User: The target is the secondary thiamine-phosphate synthase from Gammaproteobacteria, possibly one domain of it, and the binder is a nanobody. Every structure and outcome discussed here is computed, and none has been measured in a laboratory. Residues are counted sequentially along each chain, not by an antibody numbering scheme.
Target sequence: MHSASTVLSLQTRGGQLVEFTTELERWVAQQPITEGLCSVWLRHTSAGLIVCENADPDVQRDLRRYLWDLVPDGDTRFVHTAEGPDDMPAHVRSVLTGCQLSIPIIAGQLQLGTWQGVFVWEFRAQSHRRTLAVSLLGV
Starting nanobody: DVQLQESGGGLVQAGGSLRLSCAASGSVSSFPSMGWWRQAPGKEREFVARIIKRTDTYLADSVKGRFTISIDSAENTLALQMNRLKPEDTAVYYCFAANSRGYWGQGTQVTVSS

Folding the sequences together gives this model.
């Protein structure tokens, strides 16, 4: 049984989808693992962790527009306003998108499809440094 | 039962080159993932290079630009070309191959003298 863990740190700009597919694949490739599970945990409540198409930038543009329309900054339904108009919307977006990925490893390879990328999605307007805990367990 | 056999190790002067080979008892094409790890005396086994889907290559930062990993289809082997060798590269080099299981070779000694 092999286990390994690491922490990834990503710099974000407001609203940005930051792909870390290559970094994750590179780290997993360094582990002598054949069959298992790679778990990724985003250690934040105002950003998201998603699998998304990474081939067409228009997909990301449309997703961004759609999500901000669905959960707009400054929505007057929110009573939590002490941290600005984008804070509570960022939390809602985070709840909707989640903070965890579980990616199978088969024959030593992460099972991402050809166009699947893994992304941290910045839901606040300002830049942040976002951290991911990554663990794998398998044979 | 899969058997992996490394060859091509030996003694070489710093700045020199070696080519390691790893043969599998079956076909190397049956392994979606193959690679090389190394272990120096008193140290943990460390990653050197890996090739996935016979085309996607990954190298440790310490060997980038000096080492190349490839599949030699004609010889049915995994190869590690090691150039501009340094004393720090001295280690036992192990072949690793993965399909539904993981397999290790017995290792081949590489010694780089200053």
């Amino acid at each position: 049984m092999h286990s390994a863990s690491t922490v990834l740190s990503l710099q974000t700009r407001g609203g940005q989808l930051v792909e870390f597919t290559t970094e994750l694949e590179r780290w997993v490739a360094q582990q002598p693992i054949t069959e298992g599970l790679c778990s990724v945990w985003l250690r934040h409540t105002s950003a998201g962790l998603i699998v998304c198409e990474n081939a067409d930038p228009d997909v990301q543009r449309d997703l961004r527009r759609y999500l901000w329309d669905l959960v707009p900054d400054g929505d007057t339904r929110f009573v939590h306003t002490a941290e600005g108009p984008d804070d509570m919307p960022a939390h809602v977006r985070s709840v909707l998108t989640g903070c965890q990925l579980s990616i199978p490893i088969i024959a030593g390879q992460l099972q991402l499809g050809t166009w699947q990328g893994v992304f941290v999605w910045e839901f606040r307007a300002q830049s942040h440094r976002r951290t991911l805990a990554v663990s794998l367990l398998g044979v | 039962d899969v058997q992996l056999q490394e060859s091509g190790g030996g003694l070489v002067q710093a700045g020199g080159s070696l080519r390691l080979s790893c043969a599998a008892s079956g076909s190397v094409s049956s392994f979606p993932s193959m690679g090389w790890w190394r272990q120096a005396p008193g140290k943990e086994r460390e990653f050197v290079a890996r090739i996935i889907k016979r085309t996607d290559t990954y190298l440790a930062d310490s060997v980038k630009g000096r080492f190349t990993i490839s599949i030699d289809s004609a010889e049915n082997t995994l190869a590690l070309q090691m150039n501009r060798l340094k004393p720090e590269d001295t280690a036992v080099y192990y072949c690793f191959a993965a399909n539904s299981r993981g397999y290790w070779g017995q290792g081949t000694q590489v010694t780089v003298s200053s």
The starting nanobody is the first incumbent. Round one is Y58->L, in CDR2. How does it do?

Expert: The mutation is expected to hurt, so the incumbent stays. Y58 lies against R26 and A29 of the target, while L58 has no placement the model is sure of. Leucine is greasy but lacks an aromatic ring, and that flat surface is probably what is missed beside the arginine.

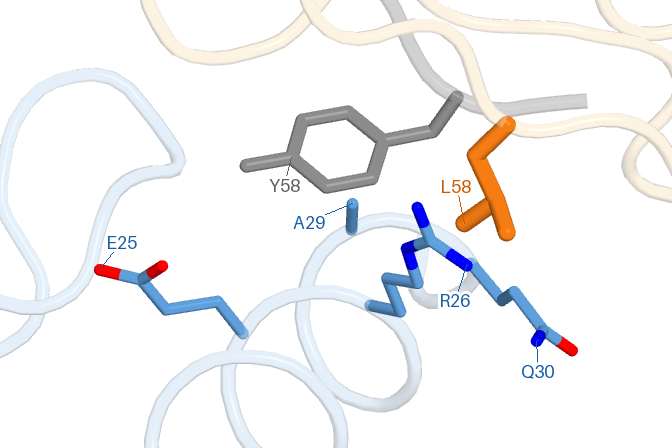
Y58->L, with the old tyrosine in gray, the new leucine in orange and the target's E25, R26, A29 and Q30 in blue. In every panel, a dashed line is a polar contact in that particular model; the text follows the consensus of the predictions, so the two can differ.

User: Next is P32->L, in the binder's CDR1. What does swapping proline for leucine do?

Expert: It is predicted to be strongly damaging, and the starting design remains the incumbent. The binder's P32 rests on the target's A107, and the model cannot place L32 with confidence. Leucine is also nonpolar, so greasiness alone does not seem to be enough. Its longer, more flexible side chain may suit this spot less well than compact, rigid proline.

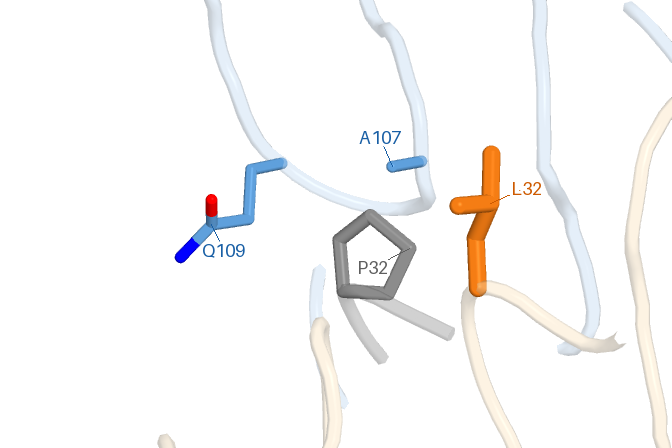
P32->L in the binder's CDR1, shown with the target's A107 and Q109.

User: Round three moves to CDR3 with G102->S. Does a small polar side chain work there?

Expert: The calculation disfavors it, by a plain margin, and glycine is kept. G102 uses its own backbone to hydrogen-bond with the target's T34. With serine, the modelled position is too uncertain to say whether that bond survives. Glycine has no side chain, so even serine's small one may crowd a place where the backbone does the work.

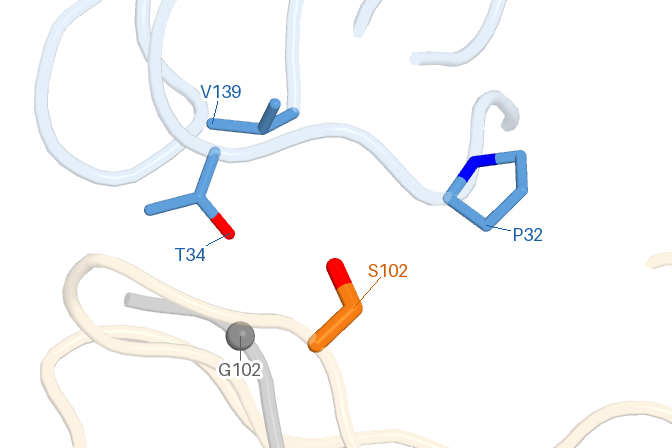
G102->S in CDR3, shown with the target's P32, T34 and V139.

User: Now two CDR3 mutations together: F96->Y + N99->F. One adds a hydroxyl to an aromatic ring, and the other turns a polar side chain into an aromatic one.

Expert: The pair scores far below the incumbent and is dropped. F96 packs against the target's P32, whereas N99 only grazes T34, E35 and A107. Neither Y96 nor F99 is placed reliably. Tyrosine's polar hydroxyl may be unwelcome where phenylalanine meets a proline, but the two changes came together, so the loss can't be assigned to either one.

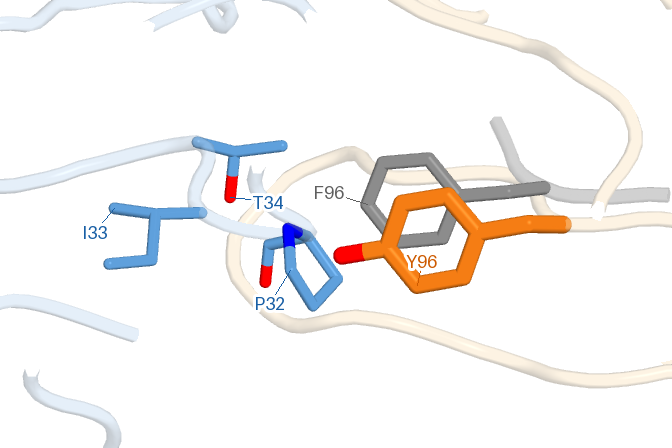
F96->Y, one of the two mutations in this round, shown with the target's P32, I33 and T34.

User: Then S100->D, also in CDR3. What happens when that serine becomes an acid?

Expert: It is predicted to diminish binding, so S100 stays. The serine makes only slight contact with the target's T34 and E35, and the model gives no dependable position for D100. The likely problem is charge: aspartate brings a negative group close to E35, which is negative too.

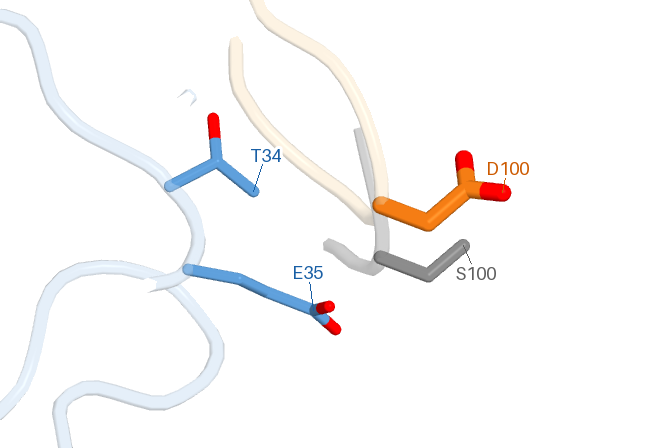
S100->D in CDR3, shown with the target's T34 and E35.

User: Back to position 96, this time alone: F96->I. Can a branched aliphatic side chain stand in for the ring?

Expert: Not according to the prediction, which puts it far below the incumbent. F96 packs on the target's P32, and I96 has no trustworthy pose. Isoleucine keeps the greasiness but loses the flat aromatic face, which is probably what suits the proline. Because this mutation was made by itself, it ties a large predicted loss directly to position 96.

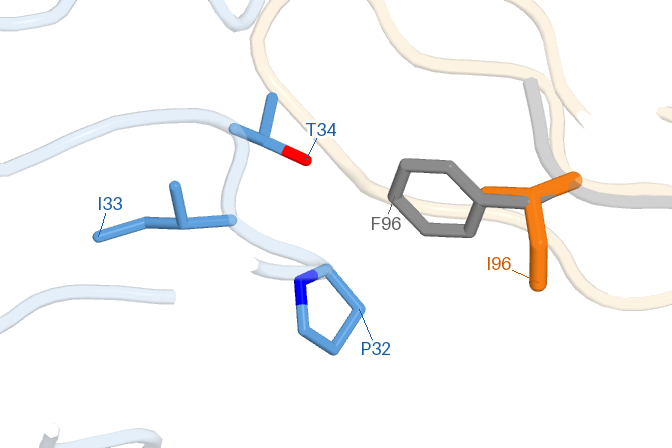
F96->I, laid onto the incumbent's pose, with the target's P32, I33 and T34.

User: The next round pairs two CDR2 neighbors, I52->Q + K53->L. One becomes polar and the other loses its charge.

Expert: The pair is predicted to be tolerated, scoring about level with the incumbent. With no gain, it isn't carried forward. Both original residues pack on the target's Q109. Q52 still does, while L53 has no lasting contact. Glutamine can plausibly sit beside another glutamine, and K53's contact may matter little, though a loss at one position could be hiding a gain at the other.

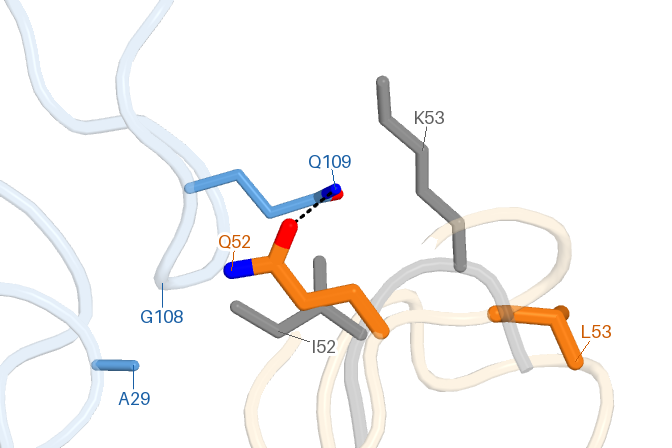
I52->Q + K53->L in CDR2, shown with the target's A29, G108 and Q109.

User: Y58 comes up again, now as Y58->N. Does a short polar side chain do any better than leucine?

Expert: No, it is expected to hurt binding badly, more than leucine did. The tyrosine's packing on the target's R26 and A29 can't be traced to any confident equivalent for N58. Asparagine is smaller, lacks the ring and is polar, so it probably offers little to cover A29.

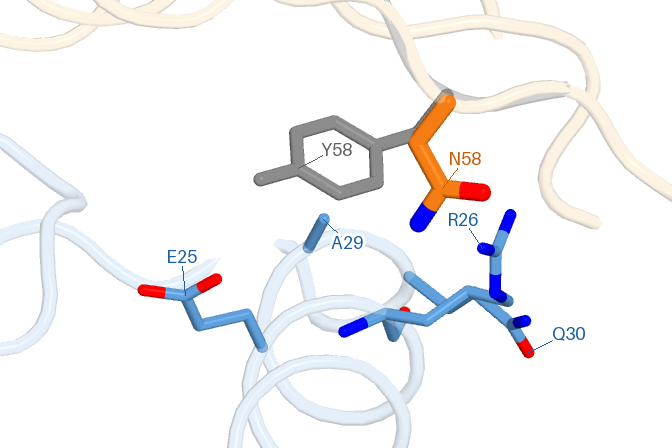
Y58->N, laid onto the incumbent's pose, with the target's E25, R26, A29 and Q30.

User: And Y58->I, which is greasy again but branched?

Expert: This one is disfavored too, though by less than asparagine. I58 has no settled position against R26 and A29, the target residues that Y58 covers. Leucine and isoleucine both fall short, but less severely than asparagine. That fits a site that prefers an aromatic ring and objects most to losing its nonpolar surface.

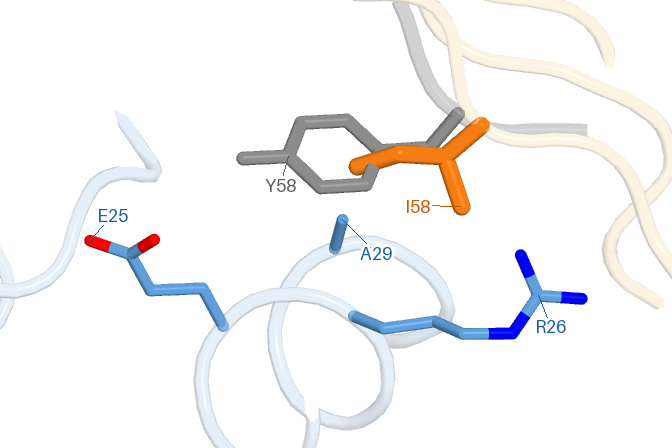
Y58->I in CDR2, shown with the target's E25, R26 and A29.

User: Two arginines go at once in R50->L + R101->L, the first in CDR2 and the second in CDR3.

Expert: The double mutation is predicted to be severely damaging, and both arginines stay. R50's side chain hydrogen-bonds to the target's backbone at A29, Q31 and I33, and it also packs on A29. R101 merely brushes T34. Neither leucine is placed with confidence. Leucine can't form hydrogen bonds through its side chain, so losing R50 is the likelier cause, but no round separates the two.

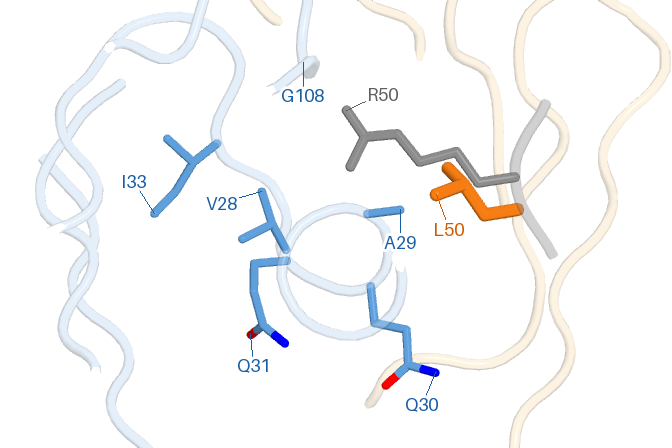
R50->L, one of the two mutations in this round, shown with the target's V28, A29, Q30, Q31, I33 and G108.

User: Position 98 in CDR3 is next, with A98->I. Is there room for a larger greasy side chain?

Expert: It seems so: the mutation is predicted to be advantageous, and the design carrying I98 becomes the incumbent. A98 packs on the target's T34, and I98 reaches A107 as well. There is a price, since the binder's P32 no longer packs on A107 and R50 loses its hydrogen bond to I33. The extra nonpolar surface from isoleucine may outweigh those losses.

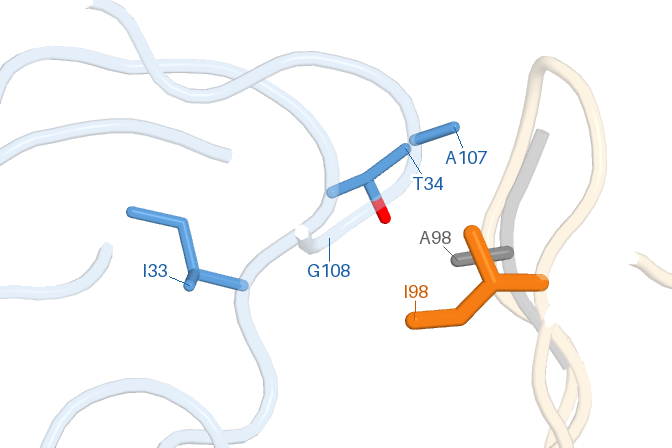
A98->I in CDR3, shown with the target's I33, T34, A107 and G108.

User: On top of I98, the next round tries D56->T in CDR2, exchanging an acid for a neutral side chain.

Expert: The calculation favors it, so T56 joins I98 in the incumbent. The contacts don't say why: neither D56 nor T56 touches the target steadily. The change does remove a negative charge, but nothing in the modelled interface shows how that would help.

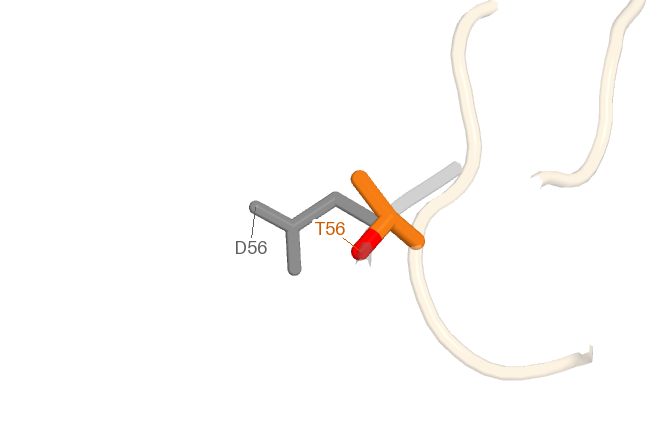
D56->T in CDR2, where no target residue is close enough to be drawn.

User: Position 52 returns with I52->F. Does an aromatic ring improve on isoleucine?

Expert: On its own it makes practically no difference to the score, so I52 stays for now. The contacts do change. I52 packs on the target's Q109, while F52 covers G108 too, and the binder's P32 regains its packing on A107. Phenylalanine's larger surface explains the wider reach, but the added contact earns no clear predicted gain.

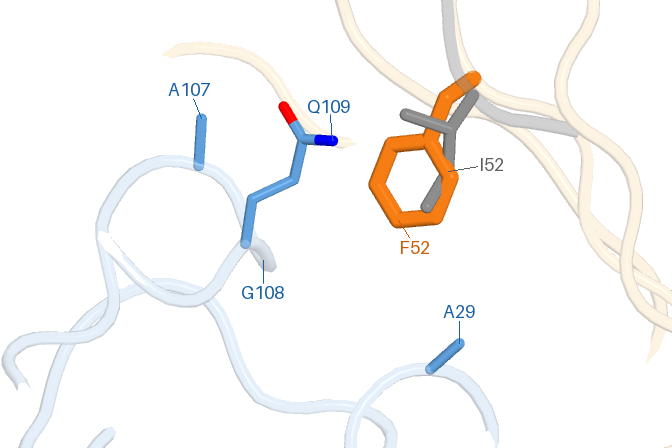
I52->F on its own, shown with the target's A29, A107, G108 and Q109.

User: What if the same change comes with a CDR3 partner, as I52->F + N99->Y?

Expert: Together they are predicted to boost binding, and both are carried forward alongside I98 and T56. F52 again packs on the target's G108 and Q109, and the binder's P32 is back on A107. N99 only skims A107, and Y99 has no steady contact at all. Since F52 alone was neutral, the tyrosine appears to matter in this setting, but the contacts don't show how, and N99->Y was never tried by itself.

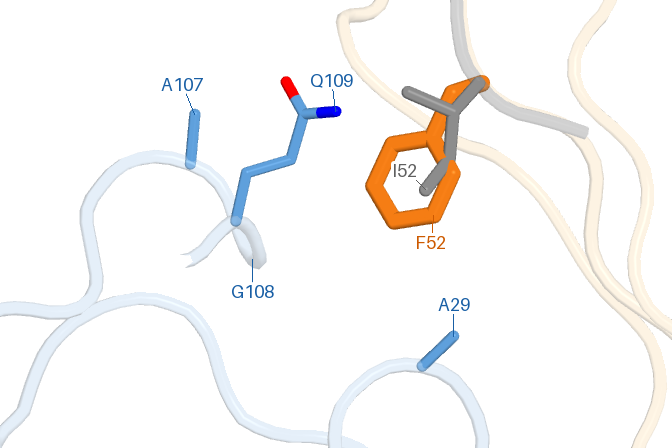
I52->F, one of the two mutations in this round, shown with the target's A29, A107, G108 and Q109.

User: From that incumbent, T55->G strips a CDR2 side chain away. What does that cost?

Expert: Next to nothing: the mutation is predicted to be tolerated, and T55 is kept because glycine brings no gain. Neither residue holds a steady contact with the target, which fits the flat result. Glycine can loosen a loop, but no penalty for that shows up here.

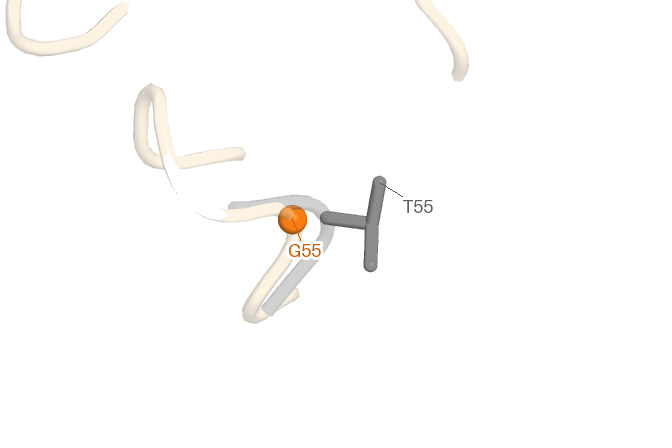
T55->G in CDR2, where no target residue is close enough to be drawn.

User: Now Y58->G + G102->I, which removes one side chain in CDR2 and adds a bulky one in CDR3.

Expert: This pair scores far below the incumbent and is rejected. Y58 still packs on the target's R26 and A29, and G102 still makes its backbone hydrogen bond to T34. Neither replacement has a confident pose. Glycine leaves nothing to cover R26 and A29, and isoleucine may crowd T34. Each half echoes an earlier single loss at its position, but their shares can't be separated.

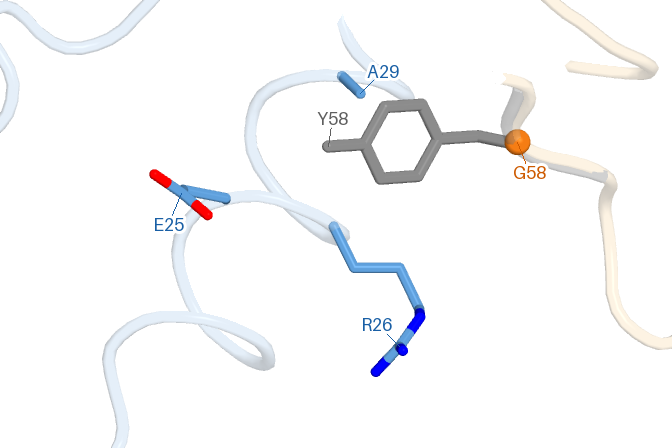
Y58->G, one of the two mutations in this round, laid onto the incumbent's pose with the target's E25, R26 and A29.

User: And Y58->Q, a longer polar side chain than asparagine?

Expert: It is predicted to be strongly damaging, so Y58 stays. The model finds no reliable placement for Q58 against the target's R26 and A29. Glutamine is longer than asparagine but just as polar and also without a ring, so extra length doesn't appear to make up for the missing aromatic surface.

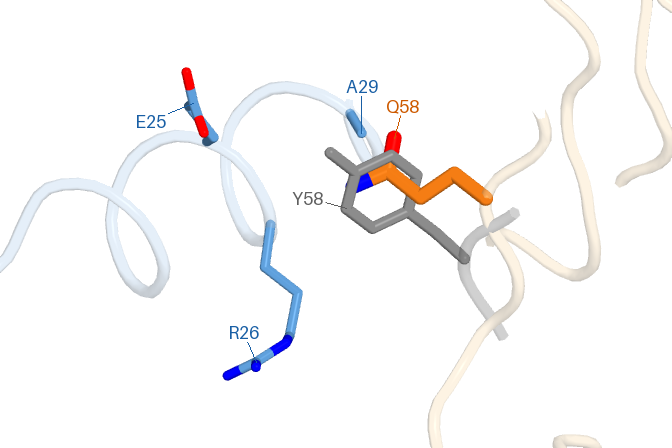
Y58->Q in CDR2, shown with the target's E25, R26 and A29.

User: Which design is the overall best, then?

Expert: It is the incumbent from the I52->F + N99->Y round, which combines A98->I, D56->T, I52->F and N99->Y. It is predicted to be far better than the starting nanobody, and its modelled interface is confident.
Final nanobody: DVQLQESGGGLVQAGGSLRLSCAASGSVSSFPSMGWWRQAPGKEREFVARIFKRTTTYLADSVKGRFTISIDSAENTLALQMNRLKPEDTAVYYCFAIYSRGYWGQGTQVTVSS

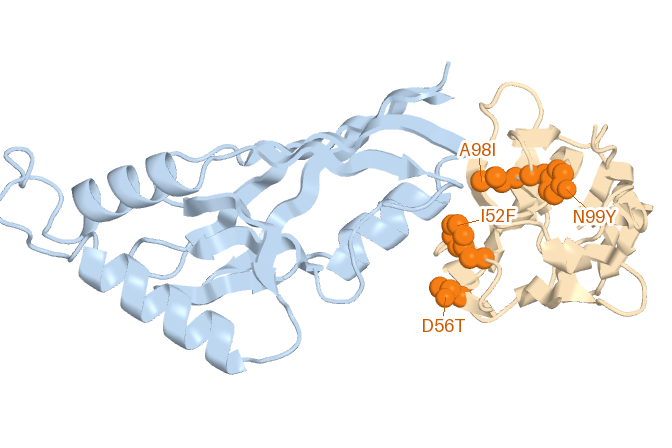
The whole final complex, with the target in pale blue, the nanobody in pale orange and the side chains that differ from the start as orange spheres.

User: So what does this target want from a binder?

Expert: The predictions favor a mostly nonpolar surface with a few well-placed hydrogen bonds. At 58, keep tyrosine against the target's R26 and A29: leucine and isoleucine are expected to hurt, and asparagine and glutamine to hurt more. At 96, keep phenylalanine on the target's P32. Isoleucine alone is heavily disfavored, and tyrosine failed only in company with N99->F, so the case against it is less certain. The binder's own P32 should stay proline, since leucine there is predicted to be very costly.

Position 98 rewards a larger greasy side chain that reaches T34 and A107. Position 52 is forgiving: phenylalanine alone is neutral, and glutamine was tolerated alongside K53->L. Phenylalanine belongs to the best design only together with Y99, whose benefit the contacts leave unexplained, as they do for T56.

For hydrogen bonds, R50 looks valuable because its side chain reaches the target's backbone, although it was only tested together with R101. G102 is best left as glycine, because serine is predicted to hurt and isoleucine failed alongside Y58->G. Avoid an acid at position 100, near the target's E35. W37, F47 and W104 also pack on the target, at P32, Q30 and P32 respectively, but no round tested them, so keeping them is simply the cautious choice.